# Shaping a minibinder against a putative pre-16S rRNA nuclease

The target is a putative pre-16S rRNA nuclease from Bacteroidota, or possibly one domain of it. The site is largely helical, bordered by loops and part of a strand.

Target sequence: MARIMAIDYGKKRCGIAVTDTLQISANGLDTVLTENIFKFLKEYLTNEDVETLVIGEPKRMNDEPSAVEEQIKVFIRGVEKRFPKINVEREDERFTSKMAMQSMVQGGVKKKKRREKELVDKVSATLILQSYLGHTL

The 66-residue starting binder: NVDYEKIYDELLNAPTSFDIIDTFIEAKFSGKGLSKEQLAYIYEQAKLYPPDDRAIIERAIREAQQ

Computed backbone of the complex, before any changes:
Amino acid sequence: MARIMAIDYGKKRCGIAVTDTLQISANGLDTVLTENIFKFLKEYLTNEDVETLVIGEPKRMNDEPSAVEEQIKVFIRGVEKRFPKINVEREDERFTSKMAMQSMVQGGVKKKKRREKELVDKVSATLILQSYLGHTL
Amino acid sequence: NVDYEKIYDELLNAPTSFDIIDTFIEAKFSGKGLSKEQLAYIYEQAKLYPPDDRAIIERAIREAQQ
């Protein structure tokens, strides 16, 4: 089997998590600048076997279109053009950032470290990936 | 009316950093097109590109300002 990768896409930064090749566990991998996301993907996908890319689906309570959701859709088009063999899936990420903060508090992460945006992004990506794995057993 | 879907396709066909593409998306959602700050940013970033790719970015600017 190949790995599954999750991306918590943001305007400035993307949080990255991946599974092992047996798709049993999800682990935070990195946080990358959004401007470098395609370079990161090219390098990682060249060296690692990834079958599925899971991208968070932020849902708005008021149903208004958002620049962030359109940015994600255009990002997916770019992924599909550059990596046509990868399967792209979406996963509901409502409350993932709040859940990432709560998970770090429960895990004993210090208050200063919990404010690190890069750590929050990786934890959020991990939660997206765990949620996806819970659906697809 | 500005055809942002065409702009996205043009920018995706070049090795354009996604930060530039996101700036055009922000301009769409502002309803006012590219601001002076956004224009200055994109032109400065475009200097980092080879002439052929820079021309693609500059064409996208012109299309966004119709």

Every structure and binding effect described here is computed, not measured. Each round makes one or more swaps in the current lead, the best design so far. Swaps always name binder residues.

## Along the binder's two contact helices

Binder I21, in helix 2, only grazes target V74, so is I21M a good idea or a bad one for binding?

A bad idea: predicted binding drops sharply, and the complex cannot be modelled with confidence. So slight a contact does not explain the loss, though isoleucine may support the binder's own fold.

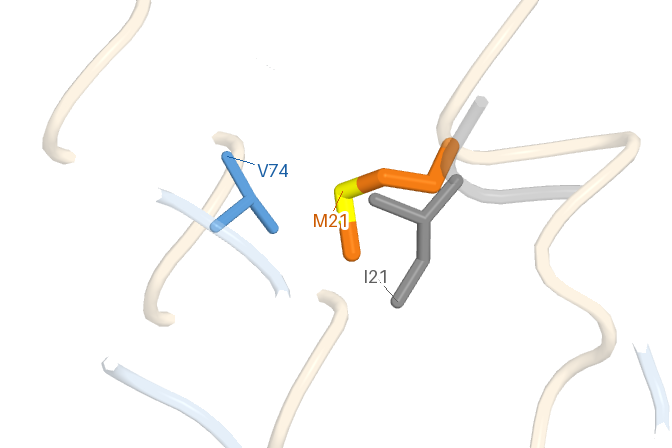
I21M is shown beside target V74, with the old side chain gray, the new one orange and target residues blue. Dashes in these pictures mark polar contacts in a single prediction; the discussion ignores those that don't recur across predictions.

Binder E26 lightly brushes target K11 and Q71. Would the E26W variant bind better or worse than the current lead?

Worse, by prediction, and its placement is uncertain. A bulky ring may suit this polar edge less well than an acid near the target's lysine.

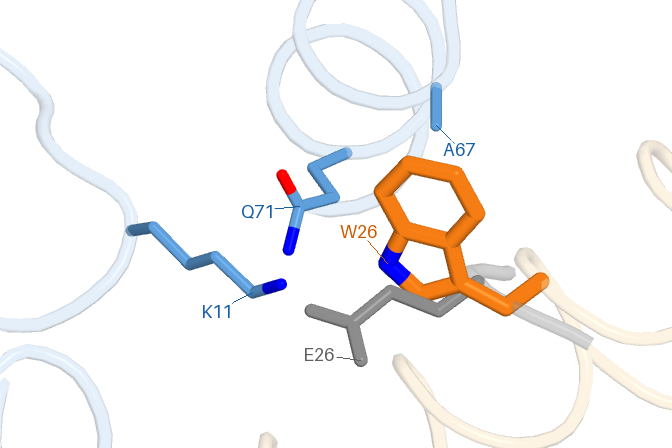
E26W is shown with target K11, A67 and Q71.

In helix 1, binder Y8 hydrogen-bonds to target E70 and rests against E70 and V74, while binder D9 forms a salt bridge with target R77. If the binder carried Y8F+D9G, would binding get stronger?

No, it is expected to weaken greatly, with no reliable binding geometry. The hydroxyl and the charge both disappear, and glycine may loosen the helix, but these effects cannot be separated.

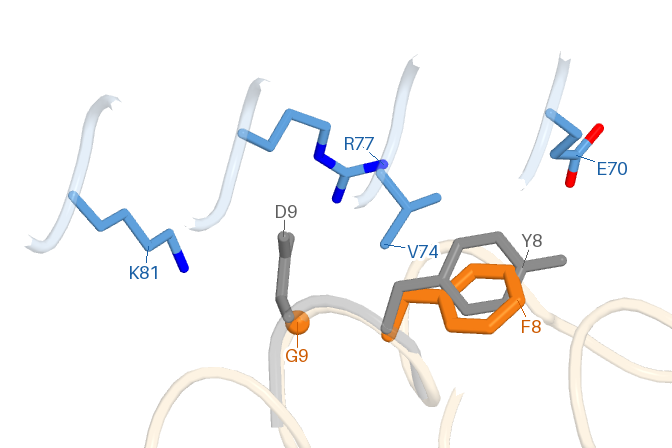
Y8F+D9G is overlaid on the earlier pose beside target E70, V74, R77 and K81.

Binder E5 pairs with target R77 but lies near the like-charged E70, and binder F18 nestles among target Y9, F38, Q71, V74 and F75. Does E5W+F18Y strengthen binding?

No, computed binding gets much weaker, and no convincing complex emerges. Losing the salt bridge could be responsible, as could pushing a hydroxyl into a mostly nonpolar pocket.

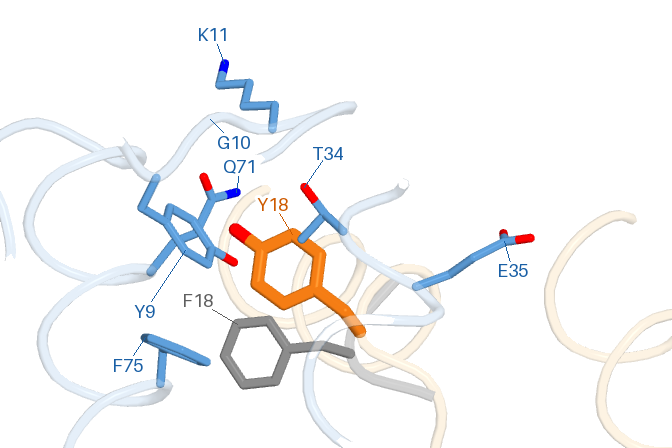
F18Y is overlaid on the earlier pose among target residues including Y9, T34, Q71 and F75.

Binder D22 hydrogen-bonds to target Y9 and lies against target Q71, with which it also shares a backbone hydrogen bond. Does D22M improve recognition of the target?

Yes, predicted recognition improves, and this variant becomes the current lead. M22 gives up the hydrogen bonds and lies along target T34, E35 and Q71. Binder L12 also gains contact with target F38, and binder F18 with target T34. A flexible, neutral side chain probably fills this space better and avoids placing an acid near target E35.

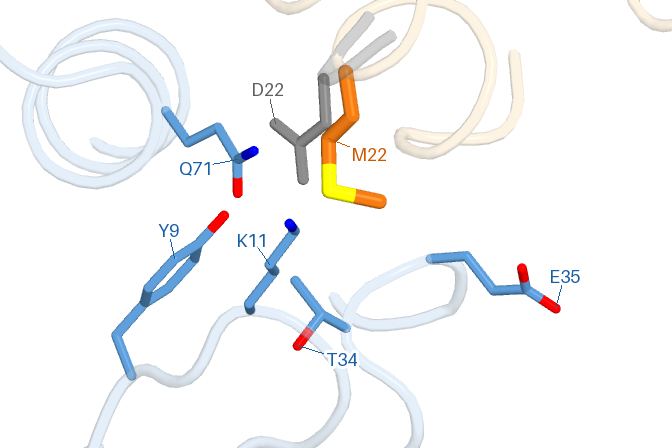
D22M is shown with target Y9, K11, T34, E35 and Q71.

## Around the target's acidic residues

Binder F29 covers target P65, S66, A67 and E70. Does F29I favour binding or disfavour it?

It strongly disfavours it in the prediction, leaving no dependable pose. A shorter, branched side chain probably cannot span this surface as the flat ring does.

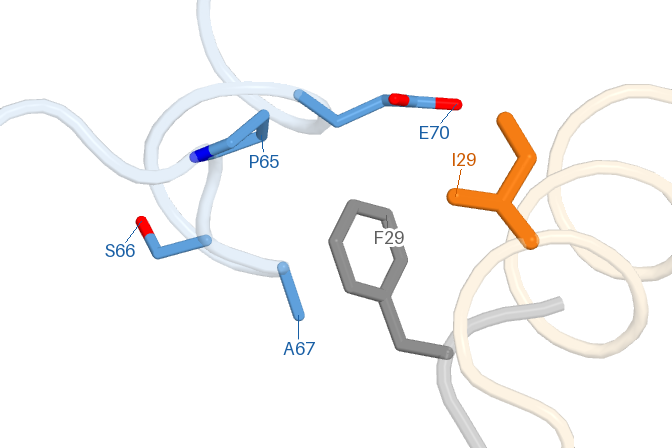
F29I is overlaid on the earlier pose beside target P65, S66, A67 and E70.

Binder D19 touches target E35 despite their like charges, and binder K28 leans on target E70 in a salt bridge. Is D19R+K28R a good idea or a bad one?

A bad idea: modelled binding falls steeply, and the binder's position becomes uncertain. Charge pairing does not explain this, since both arginines would be near target acids. Either might be the wrong size or shape.

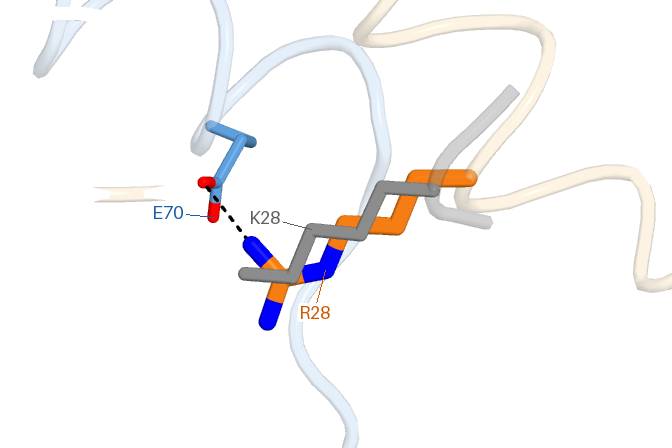
K28R is shown beside target E70.

Binder Y8 offers a hydrogen bond to target E70 and a packing surface for E70 and V74. Would Y8K bind better or worse than the current lead?

Far worse, the prediction says, with no trustworthy arrangement of the pair. Lysine could in principle pair with target E70, but that apparently cannot replace tyrosine's ring and hydroxyl.

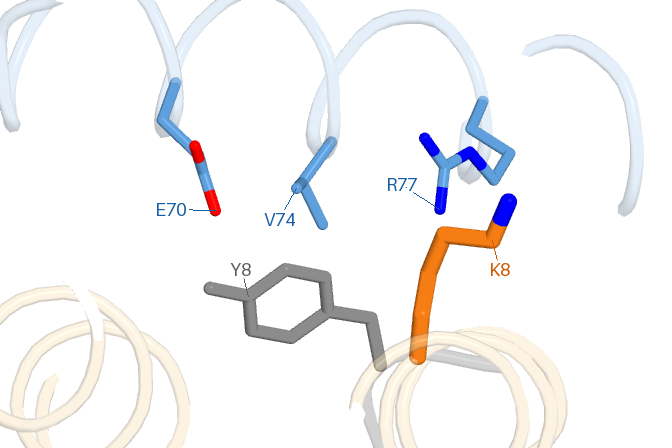
Y8K is overlaid on the earlier pose beside target E70, V74 and R77.

Binder D19 still sits against target E35, acid beside acid. If the binder carried D19P, would binding get stronger?

Yes, it is predicted to strengthen, and D19P joins D22M in the current lead. P19 keeps the contact with target E35 without the repulsion, and proline is often comfortable this near the start of a helix. Both may help. Elsewhere, binder I21 replaces binder I25 against target V74, and the extra contacts that binder L12 and F18 gained with D22M disappear.

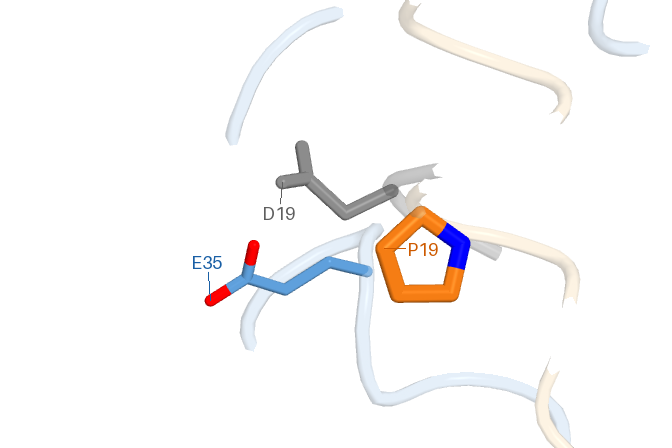
D19P is shown beside target E35.

## The nonpolar centre and its rim

Binder L12 rests on target V74, R77 and G78, with a backbone hydrogen bond to R82, while binder P19 touches target E35. Does L12D+P19N strengthen binding?

No, predicted binding gets far weaker, and no clear docking arrangement remains. Burying an acid where leucine sits is a plausible cause, though losing proline may also contribute.

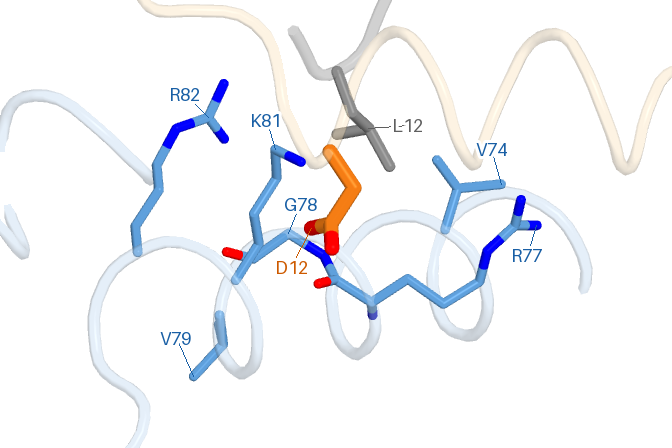
L12D is overlaid on the earlier pose near target residues including V74, R77, G78 and R82.

In the current lead, binder F18 contacts target Y9, I37, F38 and F75. Does F18W improve recognition?

No, computed recognition is about the same, so the swap is not kept. W18 retains target I37, F38 and F75, loses Y9, and adds E35, Q71 and V74. Binder I25 takes over from binder I21 against target V74. The pocket seems to accept a larger ring without rewarding size alone.

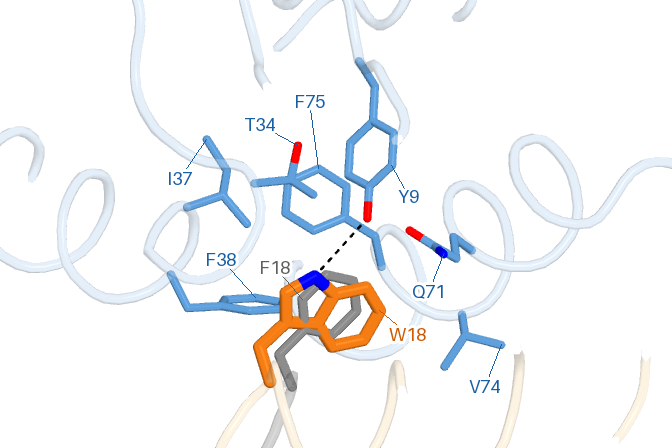
F18W is shown with target Y9, T34, I37, F38, Q71, V74 and F75.

Binder A14, in the loop between the contact helices, scarcely reaches target R82. Does A14Q favour binding or disfavour it?

It disfavours predicted binding. Binder Q14 and P15 gain backbone hydrogen bonds with target R82, while target K81 gains a salt bridge from binder D9 and packing from binder L12. However, binder Y8 loses its hydrogen bond to target E70, and binder E5 loses its bridge to target R77 along with its repulsion from E70. Helix 1 may shift, giving up more than it gains.

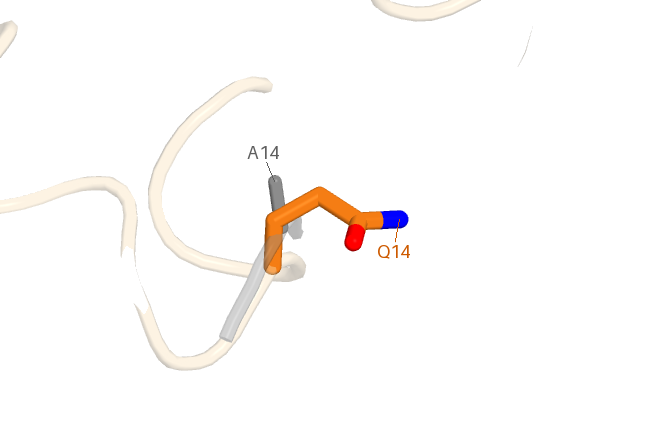
A14Q is shown with no target residue close enough to draw.

Binder K28 lies against target E70 and balances its charge. Is K28Y a good idea or a bad one?

A bad idea: expected affinity plunges, and the binder cannot be placed reliably. Tyrosine cannot form the salt bridge, and its stiff ring may fit poorly where lysine bends.

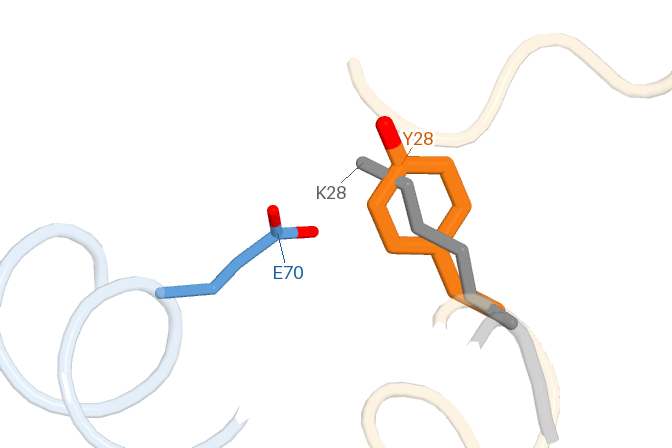
K28Y is overlaid on the earlier pose beside target E70.

Binder L12 fits against target V74, R77 and G78. Would L12Q bind better or worse than the current lead?

Much worse, as modelled, with no well-defined complex. Glutamine is neutral, so polarity even without charge appears costly here. Target G78 has no side chain, which probably leaves a hollow suited to leucine.

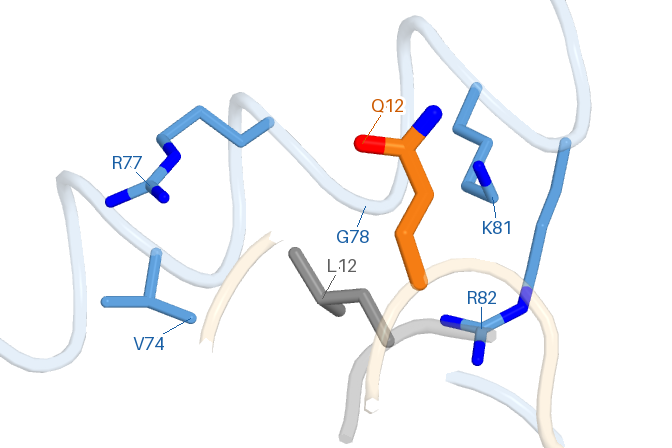
L12Q is overlaid on the earlier pose beside target V74, R77, G78, K81 and R82.

Binder A14 skims target R82, and binder F18 sits among target Y9, I37, F38 and F75. If the binder carried A14V+F18W, would binding get stronger?

Yes, predicted binding strengthens, and both swaps enter the current lead. W18 contacts target E35, I37, F38, Q71, V74 and F75 and hydrogen-bonds to the backbone of T34. Binder V14 still hardly meets target R82, and binder I21 stops packing against target V74. Since F18W alone makes little difference, valine appears to matter, by itself or in combination. It may restrain the loop so that tryptophan can make its hydrogen bond.

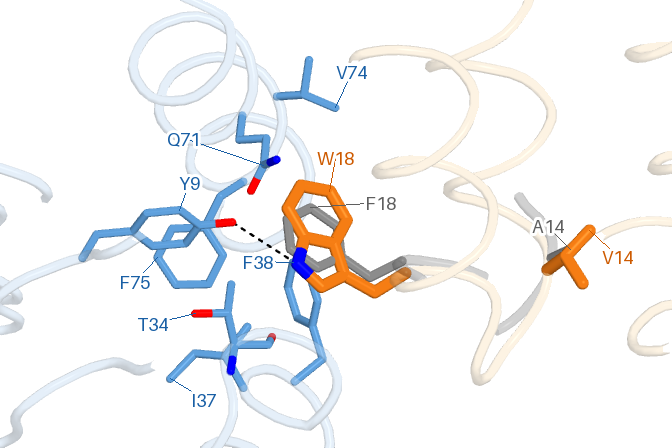
A14V+F18W is shown with target residues including T34, I37, F38, V74 and F75.

Binder L12 meets target V74, R77 and G78, while binder F29 spans target P65, S66, A67 and E70. Does L12Y+F29K strengthen binding?

No, computed binding weakens severely, without a credible pose. Tyrosine may crowd the target's helix, or lysine may cover its loop poorly. This round cannot tell which.

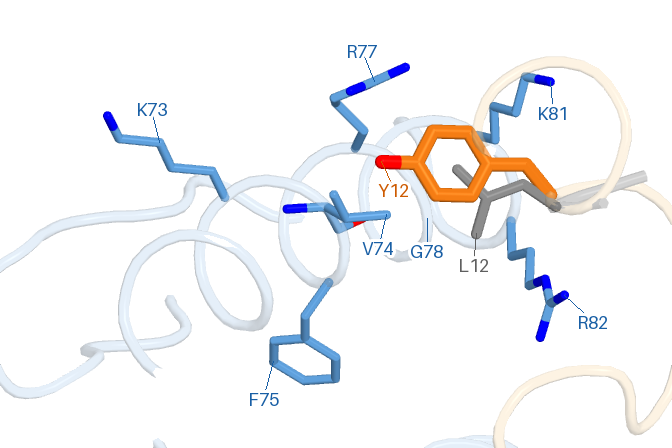
L12Y is overlaid on the earlier pose near target residues including V74, R77, G78 and K81.

Binder E5 has a salt bridge and a backbone hydrogen bond with target R77, and binder W18 fills the pocket lined by target I37, F38 and F75. Does E5Y+W18N improve recognition?

No, predicted recognition worsens greatly, and the interface is no longer well defined. The pair removes both a charge partner and a large ring, and either loss could matter.

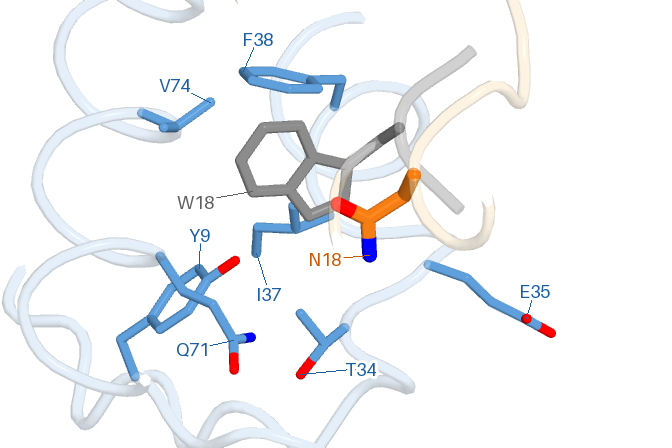
W18N is shown with target Y9, T34, E35, I37, F38, Q71 and V74.

Binder W18 occupies that same pocket, while binder I25 presses on target A67, E70, Q71 and V74. Does W18E+I25E favour binding or disfavour it?

It heavily disfavours modelled binding, and no secure placement is found. Two acids would face nonpolar surfaces close to target E35 and E70, a likely mismatch, though each swap's share is unknown.

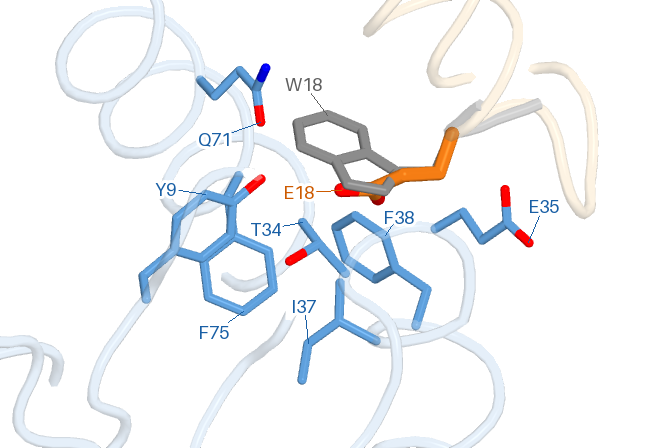
W18E is overlaid on the earlier pose among target residues including E35, I37, F38 and F75.

Binder W18 combines broad packing with its hydrogen bond to the backbone of target T34. Is W18N on its own a good idea or a bad one?

A bad idea: predicted binding drops sharply even with binder E5 intact, and the pose is unreliable. Asparagine can donate a hydrogen bond, but it is probably too small and polar to fill the pocket.

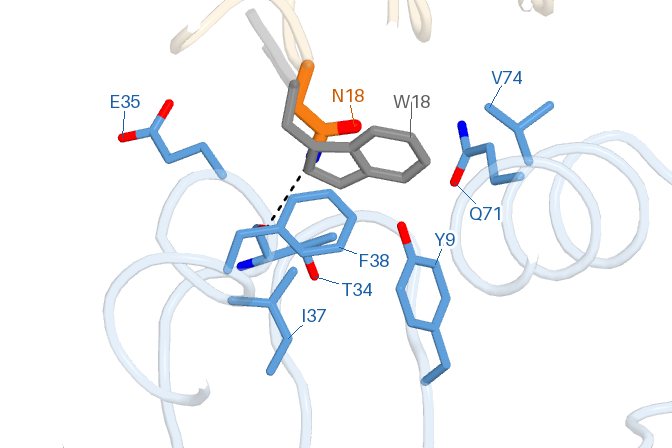
W18N is shown among target residues including T34, I37, F38 and V74.

## The interface as a whole

The best design carries A14V+F18W+D19P+D22M and is predicted to bind far better than the start, with a confidently modelled interface.

Its sequence: NVDYEKIYDELLNVPTSWPIIMTFIEAKFSGKGLSKEQLAYIYEQAKLYPPDDRAIIERAIREAQQ

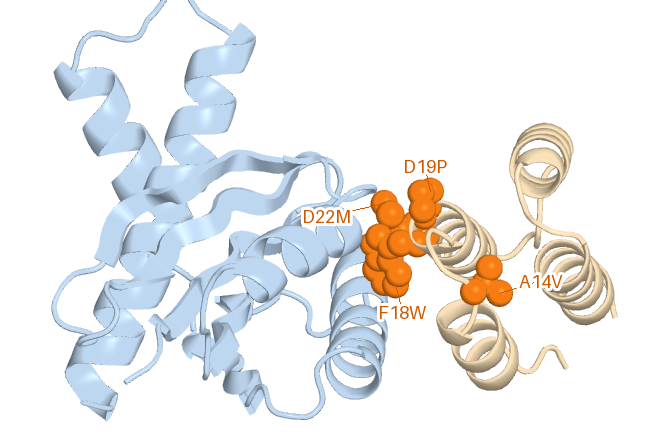
The whole final complex shows the target in pale blue and the binder in pale orange, with side chains changed from the start as orange spheres.

What does this target want from a binder?

The predictions favour a nonpolar centre: an aromatic ring at binder position 18 against target I37, F38 and F75, best as tryptophan together with valine at binder position 14, and leucine at binder position 12 over target V74 and G78. Near target E35, they prefer the neutral binder residues P19 and M22 to aspartates. They also favour keeping binder Y8 against target E70 and V74, binder F29 on the target's loop at P65 and S66, and binder I21 despite its slight contact.

At the rim, the best model pairs binder K28 with target E70, and binder E5 and D9 with target R77. The evidence for those two binder acids, as for the nonpolar binder I25, is less direct because they change only in double swaps.

The predictions argue against polar replacements at binder positions 12 and 18, removing the rings at 8 and 29, adding bulky aromatics at 26 and 28, and placing glutamine at 14.